# Designing a minibinder against a bacterial transhydrogenase beta-like protein

The target was a bacterial NADP transhydrogenase beta-like domain-containing protein, possibly one domain of it: MQRVYASFASGVLLLGLVHTLSTPRALTPQALWFASGGLTMLLTGALNLLNRAYGAAAPGLRRTCIGTNVVMTAFAALSGVVGGATAPQLVVVVGLFAGTTALGLTRHALHPTVPPSVFERKGA

The starting design was a 65-residue minibinder: DIKETLKFLQSWYKFVKNTYESTAKEMKEKGDNAIQSIFVAFNMSLQLTILETMIDVFKSLEESE

A model of the two together, with the target as the first chain:
Amino acid sequence: MQRVYASFASGVLLLGLVHTLSTPRALTPQALWFASGGLTMLLTGALNLLNRAYGAAAPGLRRTCIGTNVVMTAFAALSGVVGGATAPQLVVVVGLFAGTTALGLTRHALHPTVPPSVFERKGA
Amino acid sequence: DIKETLKFLQSWYKFVKNTYESTAKEMKEKGDNAIQSIFVAFNMSLQLTILETMIDVFKSLEESE
Repeated sequence: MQRVYASFASGVLLLGLVHTLSTPRALTPQALWFASGGLTMLLTGALNLLNRAYGAAAPGLRRTCIGTNVVMTAFAALSGVVGGATAPQLVVVVGLFAGTTALGLTRHALHPTVPPSVFERKGA
Repeated sequence: DIKETLKFLQSWYKFVKNTYESTAKEMKEKGDNAIQSIFVAFNMSLQLTILETMIDVFKSLEESE
């Protein structure tokens, strides 16, 4: 499960990177929108990799990651439909975000190695 | 390196926060396309939330070194 979660999270991160790098060269509001969406996806992927590493011991990280994954899955589906994405594009993007969401909810997908005391000073 | 990662994330957070505040000000002054403005505000707000969470994690890791 941990490797599968890492693969999905890396896929989201790579999707965000490709999306950001594909930003039109013109300095227009549309280009800024495109880049912003790409950067948000990139950060979502990175957040899941961090959750995989530390989410078992950091409830705040885990809760934020789950919330982010749910919101991004809905956003990706909506923006893909509105933006006229092809069926294969929509399946890949929504599948990545939905799969990452499901895997982030799975305790067995998280790395068990960090003692809870590393994060407990904030709320233990 | 944890210190370098924190420095990078804090710089990114500051950039996004400044951009978000400028965009919100522009939206109020112009009364532009609400759908476009909602997308920008949503993305920047979510980026700030993610960055805050990541910064908190790395601060905890730095303190445990």

The site was helical and largely hydrophobic. The binder's second helix ran from the target's Trp33 and Phe75, past its polar Ser36 and Thr40, to a surface formed by its Leu43, Leu47, Leu50, Leu61 and Phe119. All structures and binding outcomes here are computed predictions, with no measurements behind them.

Substitutions always refer to the binder and lay in its second helix unless noted. Each round was built on and compared with the current lead, initially the starting design.

## Round 1: Gln36Pro and Ser64Ala

Computed binding was essentially unchanged. Proline lay against the target's Trp33 as glutamine had, and alanine kept serine's contact with the target's Val118. Neither polar group seemed essential, and the starting design remained the current lead.

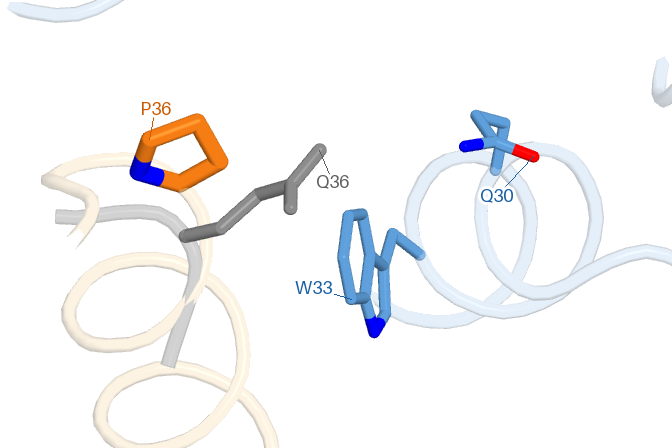
Gln36Pro beside the target's Gln30 and Trp33, with the old side chain in gray, the new one in orange and target residues in blue. Only one of the repeated predictions is pictured each time, with dashes for its possible hydrogen bonds; the text follows the consensus of the predictions, so the two can differ.

## Round 2: Gln36Glu and Ser64Arg

The modelled interface held level, and neither substitution was kept. Glutamate still met the target's Trp33 and arginine its Val118, while the binder's Asn43 picked up the target's Phe75. Both positions lay at the ends of the interface, where charges could plausibly stay in water.

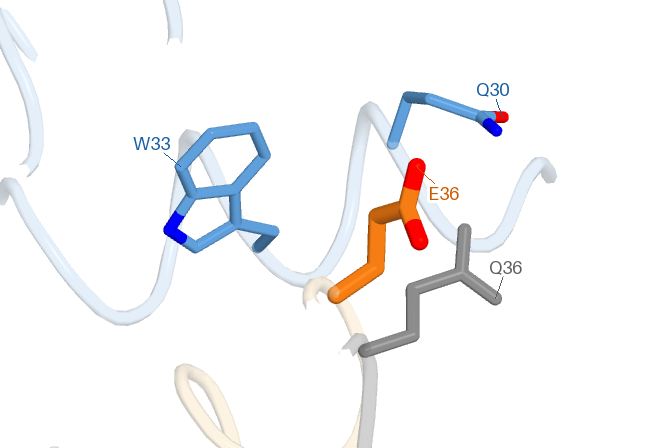
Gln36Glu with the target's Gln30 and Trp33.

## Round 3: Asn43His, Ile50Leu and Phe58Tyr

These substitutions made no clear difference to predicted binding and were dropped. Histidine kept a hydrogen bond to the target's Thr40 and reached its Gly37, but lost asparagine's backbone hydrogen bond. Leucine retained the target's Leu43 and Thr68 without its Leu47, and tyrosine covered the target's Leu50 as phenylalanine had. The binder's Gln36 also left the target's Trp33, so gains and losses may have cancelled.

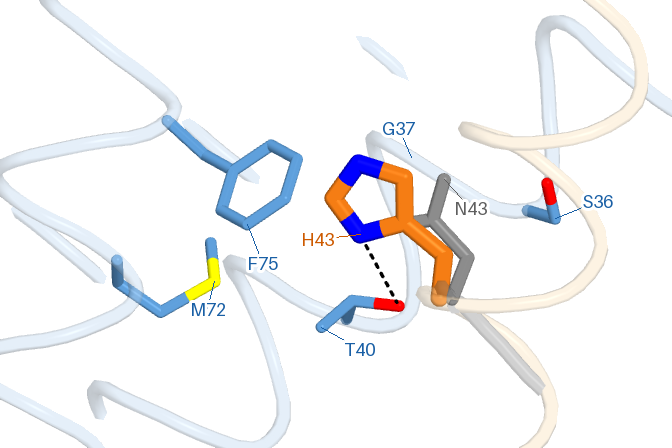
Asn43His among the target's Ser36, Gly37, Thr40, Met72 and Phe75.

## Round 4: Gln36Pro, Phe39Met and Gln47Met

Computed binding went up, and this design became the current lead. Gln47 had hydrogen-bonded to the target's Thr40 and Ser36 backbone. Methionine gave up those bonds but nestled against the target's Ser36, Leu39, Thr40 and Leu43, a partly greasy patch that may favor a flexible nonpolar chain.

Met39 kept phenylalanine's partners, the target's Trp33 and Phe75, while Pro36 extended to the target's Pro29 and Gln30. The binder's Ile35 gained the target's Trp33, and its Asn43 switched a hydrogen bond from the target's Thr40 to Ser36. No single substitution could be credited, although Gln36Pro had brought no benefit in round 1.

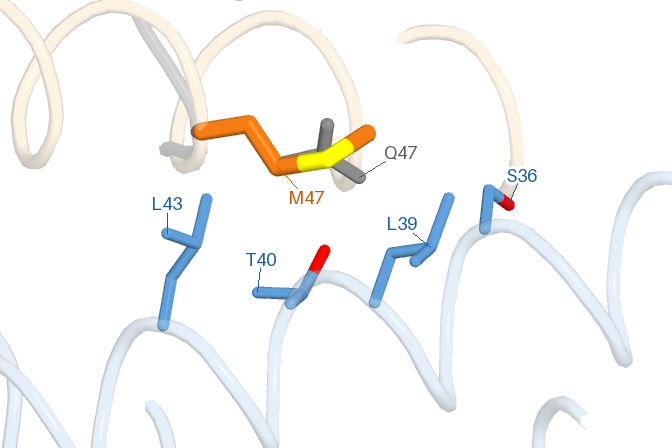
Gln47Met with the target's Ser36, Leu39, Thr40 and Leu43.

## Round 5: Ile50Tyr and Val57Met

The modelled interface deteriorated sharply, and the pair was discarded. Ile50 had sat among the target's Leu43, Leu47 and Thr68, and Val57 among its Leu50, Leu61 and Phe119. The variant could not be placed reliably on the target, so its contacts were unknown. One or both larger side chains may have overfilled a snug space.

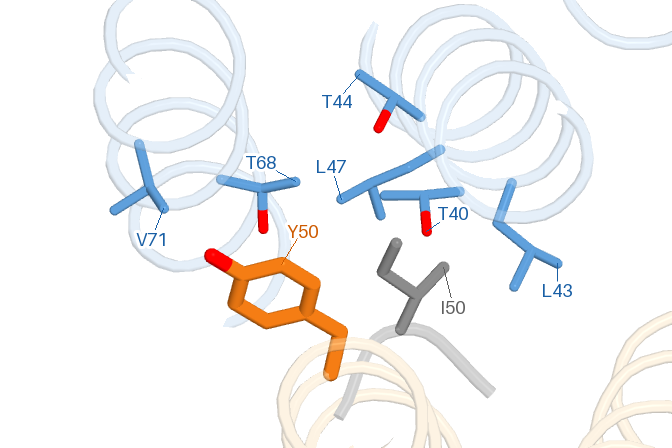
Ile50Tyr with the target's Leu43, Thr44, Leu47, Thr68 and Val71.

## Round 6: Trp12Ala and Glu63Ala

Predicted binding hardly moved, leaving the current lead in place. Trp12, in the binder's first helix, had rested on the target's Leu43, and Glu63 had only grazed its Arg121. Neither alanine made a lasting contact, though the binder's Met54 gained the target's Ala46. Both original side chains therefore appeared dispensable.

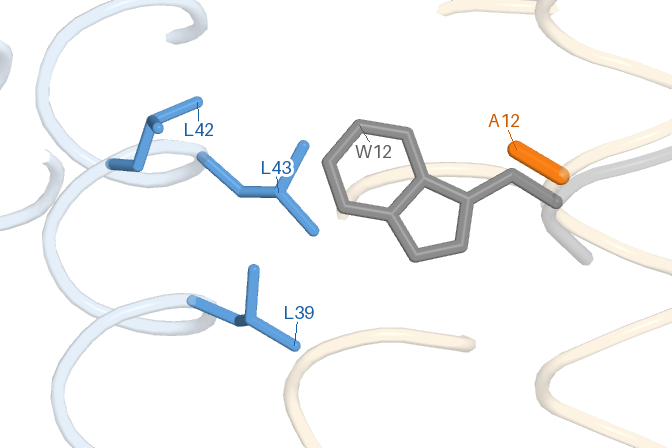
Trp12Ala near the target's Leu39, Leu42 and Leu43.

## Round 7: Pro36Ala, Asn43Gly and Phe58Asn

This combination was predicted to impair binding and was set aside. Alanine kept the target's Pro29 but lost its Gln30 and Trp33. Glycine retained the backbone hydrogen bond to the target's Thr40 but lost asparagine's bond and packing with Ser36, and Asn58 no longer reached the target's Leu50. All three substitutions shed contacts, and glycine tends to destabilize helices, so the cause could not be narrowed down.

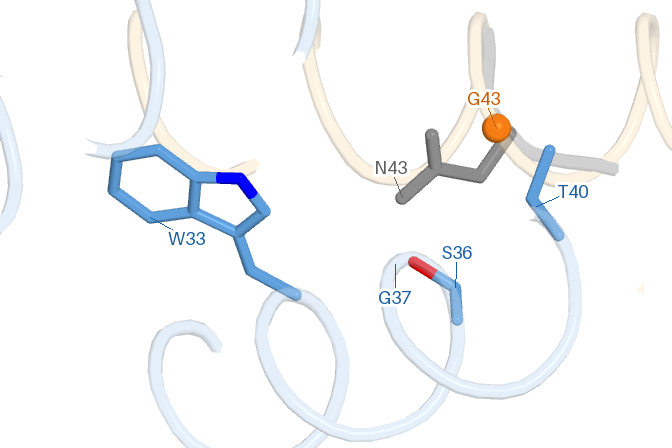
Asn43Gly with the target's Trp33, Ser36, Gly37 and Thr40.

## Round 8: Asn43Gln, Met47Lys and Glu63Val

Computed binding fell steeply, and the current lead stood. Lysine hydrogen-bonded to the target's Ser36 but lost its Leu39, and brought a charge beside its Leu43. Stripping water from that charge may have cost more than the new bonds repaid. Gln43 kept the target's Ser36 but lost the backbone bond to its Thr40, while Val63 only brushed its Arg121 and Lys122. The binder's Ile35 and Pro36 also lost contacts, suggesting wider disturbance.

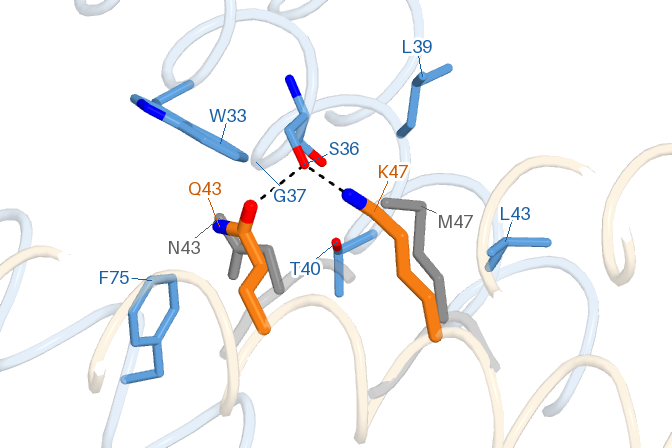
Met47Lys and Asn43Gln around the target's Ser36, Leu39, Thr40 and Leu43.

## Round 9: Ala34Ser and Val40Thr

The modelled interface improved, and both substitutions entered the current lead. Val40 had leaned on the target's Leu32 and Trp33. Threonine has a similar shape but carries a hydroxyl, and it formed a hydrogen bond to the backbone of the target's Trp33. That bond was the likelier explanation, since binder position 34, in a loop, made no stable target contact with either residue. An indirect effect of the serine remained possible.

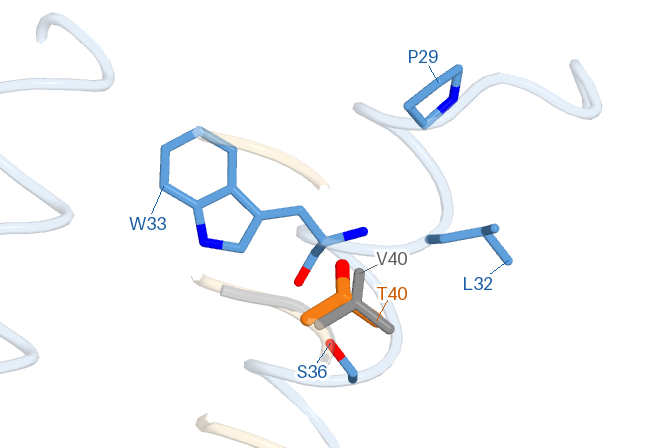
Val40Thr with the target's Pro29, Leu32, Trp33 and Ser36.

## Round 10: Met39Glu and Val57Lys

The pair was predicted to impair binding severely and was not retained. Met39 had lain against the target's Trp33, Phe75 and Leu78, and Val57 against its Leu50 and Leu61. No dependable bound arrangement emerged for the variant. Both substitutions put charges where hydrophobic surfaces had met, which probably disfavored burial.

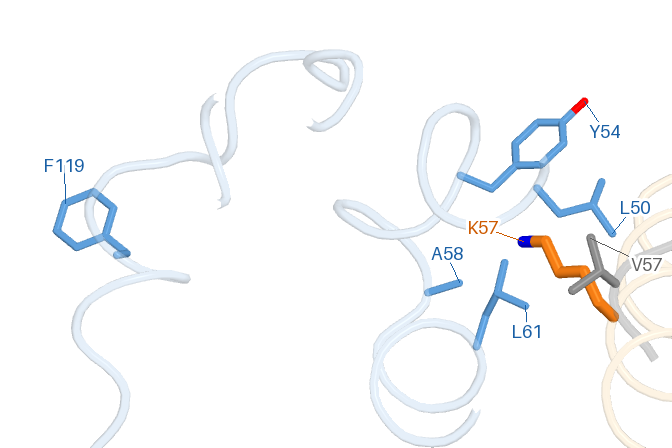
Val57Lys with the target's Leu50, Tyr54, Leu61 and Phe119.

## Round 11: Ser60Ala, Leu61Phe and Glu63Asn

Computed binding went down, so none was kept. Phenylalanine met the target's Tyr54 just as leucine had, alanine lost serine's faint contact with the target's Lys122, and binder position 63 had no consistent partner before or after. These small differences did not explain the decline.

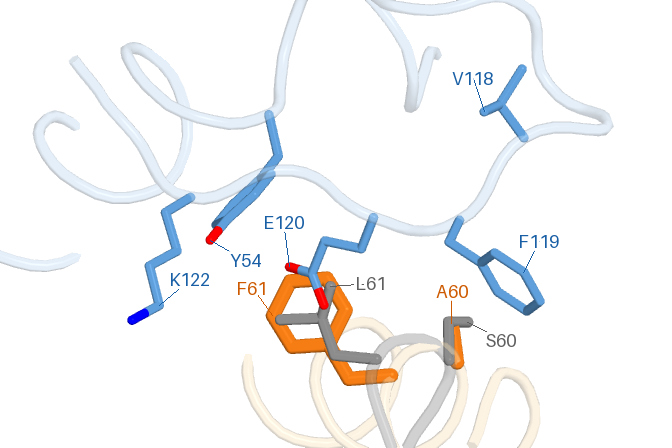
Leu61Phe and Ser60Ala near the target's Tyr54, Phe119 and Lys122.

## Round 12: Ser60Gln and Leu61Gln

The modelled interface deteriorated, and the current lead was retained. Gln60 lost serine's marginal contact with the target's Lys122, Gln61 stayed against its Tyr54, and the binder's Ile35 gained the target's Val82. Leucine may suit the tyrosine ring better than a polar amide does. However, rounds 11 and 12 each replaced both Ser60 and Leu61, so either position could have been responsible.

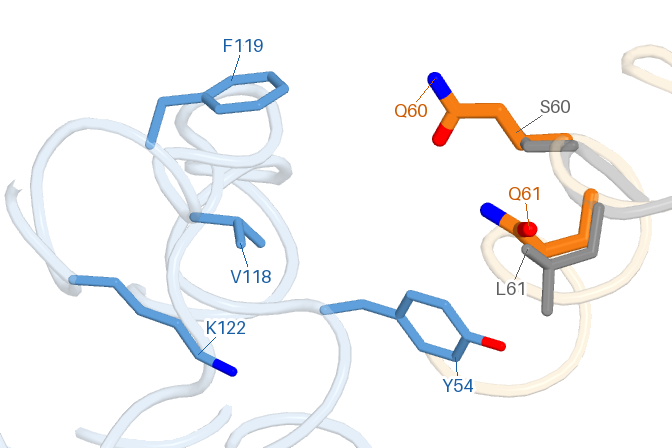
Leu61Gln and Ser60Gln near the target's Tyr54, Phe119 and Lys122.

## Round 13: Asn43Asp and Leu46Phe

Predicted binding weakened, and both were dropped. Aspartate kept asparagine's contacts and added a hydrogen bond to the backbone of the target's Gly37, but introduced a charge into the interface. Phenylalanine retained leucine's partners, the target's Thr40 and Met72, and reached its Thr68 and Val71. Meanwhile the binder's Phe42, one helical turn away, lost the target's Val71, hinting that the rings competed for space.

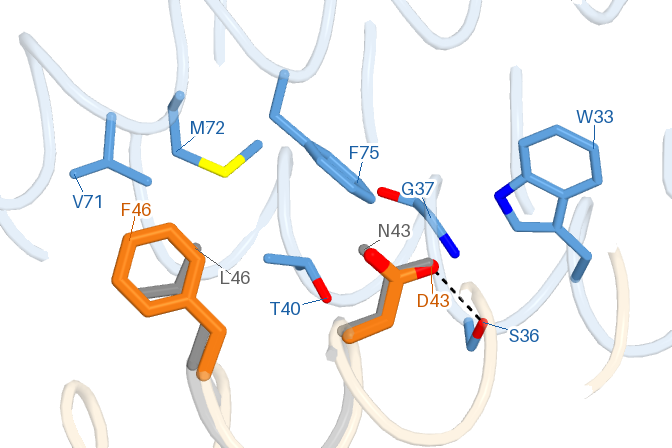
Asn43Asp and Leu46Phe with the target's Ser36, Gly37, Thr40, Val71 and Met72.

## Round 14: Trp12Ala and Phe42Leu

Computed binding stayed about the same, as did the current lead. Ala12, in the first helix, again gave up the target's Leu43. Leu42 kept the target's Phe75 but released its Val71, while the binder's Leu46 gained the target's Thr68 and its Met54 gained the target's Ala46 and Leu47. A ring at binder position 42 seemed unnecessary.

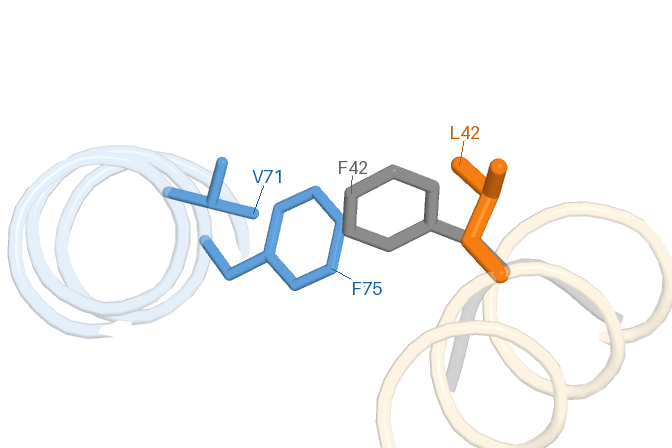
Phe42Leu beside the target's Val71 and Phe75.

## Round 15: Leu46Phe and Glu63Gln

These substitutions were predicted to impair binding and were not carried forward. Phe46 added the target's Val71 to leucine's contacts, and the binder's Phe42 again lost it. Gln63 merely skimmed the target's Arg121. The repeated pattern, now without Asp43, supported crowding between the two rings.

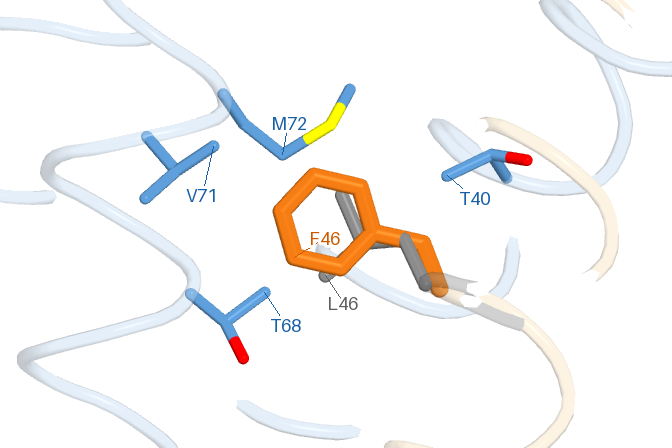
Leu46Phe with the target's Thr40, Thr68, Val71 and Met72.

## Round 16: Phe42Ala and Leu46Phe

Computed binding rose, making this design the current lead. Ala42 gave up the target's Val71 but still touched its Phe75. Phe46 spread across the target's Thr40, Val71, Met72 and Phe75, and the binder's Asn43 added packing against the target's Thr40. Since Phe46 had twice fared worse alongside Phe42, alanine probably made room for it. Phe42Ala was never tried alone, so this coupling remained an inference.

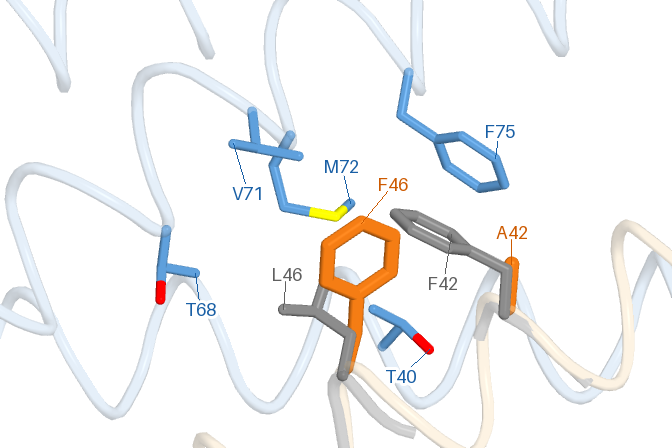
Leu46Phe and Phe42Ala with the target's Thr40, Val71, Met72 and Phe75.

## The final design

The best design overall came from round 16: DIKETLKFLQSWYKFVKNTYESTAKEMKEKGDNSIPSIMTAANMSFMLTILETMIDVFKSLEESE

It carried Ala34Ser, Gln36Pro, Phe39Met, Val40Thr, Phe42Ala, Leu46Phe and Gln47Met. Its interface was modelled with confidence, and its predicted binding was far better than the starting design's.

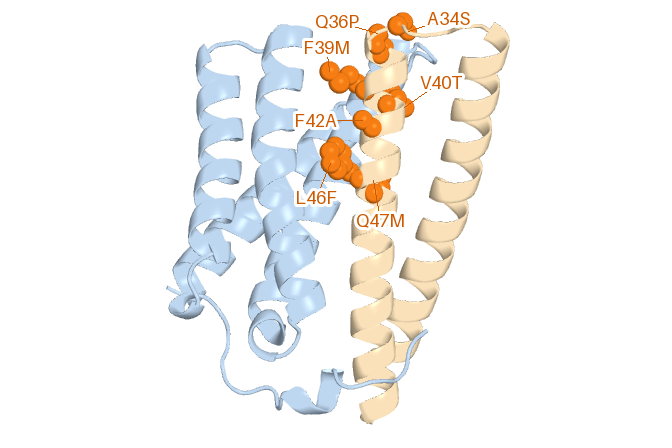
The final complex, with the target in pale blue, the binder in pale orange and side chains that differ from the start as orange spheres.

## What the target wants from a binder

The predictions favored a mostly hydrophobic helical face with a few neutral hydrogen-bonding residues. At one end, the binder's Ile35, Pro36 and Met39 surrounded the target's Trp33, and the binder's Thr40 bonded to that residue's backbone. The binder's Asn43 suited the target's polar Ser36 and Thr40. Histidine was tolerated in its place, whereas designs with glycine, glutamine or aspartate did worse, always alongside other changes.

In the middle, the models favored a flexible nonpolar methionine at binder position 47 and one ring against the target's Val71, Met72 and Phe75, best supplied by Phe46 with a small residue at 42. Further along, the binder's compact Ile50 and Val57 met the target's leucines, supported by the binder's Met54 and Phe58. The binder's Ser60 and Leu61 were best left alone, while its positions 12, 63 and 64 appeared permissive.

Within the limits of substitutions tested in groups, the predictions argued against charges at binder positions 39, 47 and 57, extra bulk at 50 and 57, and phenylalanines at both 42 and 46.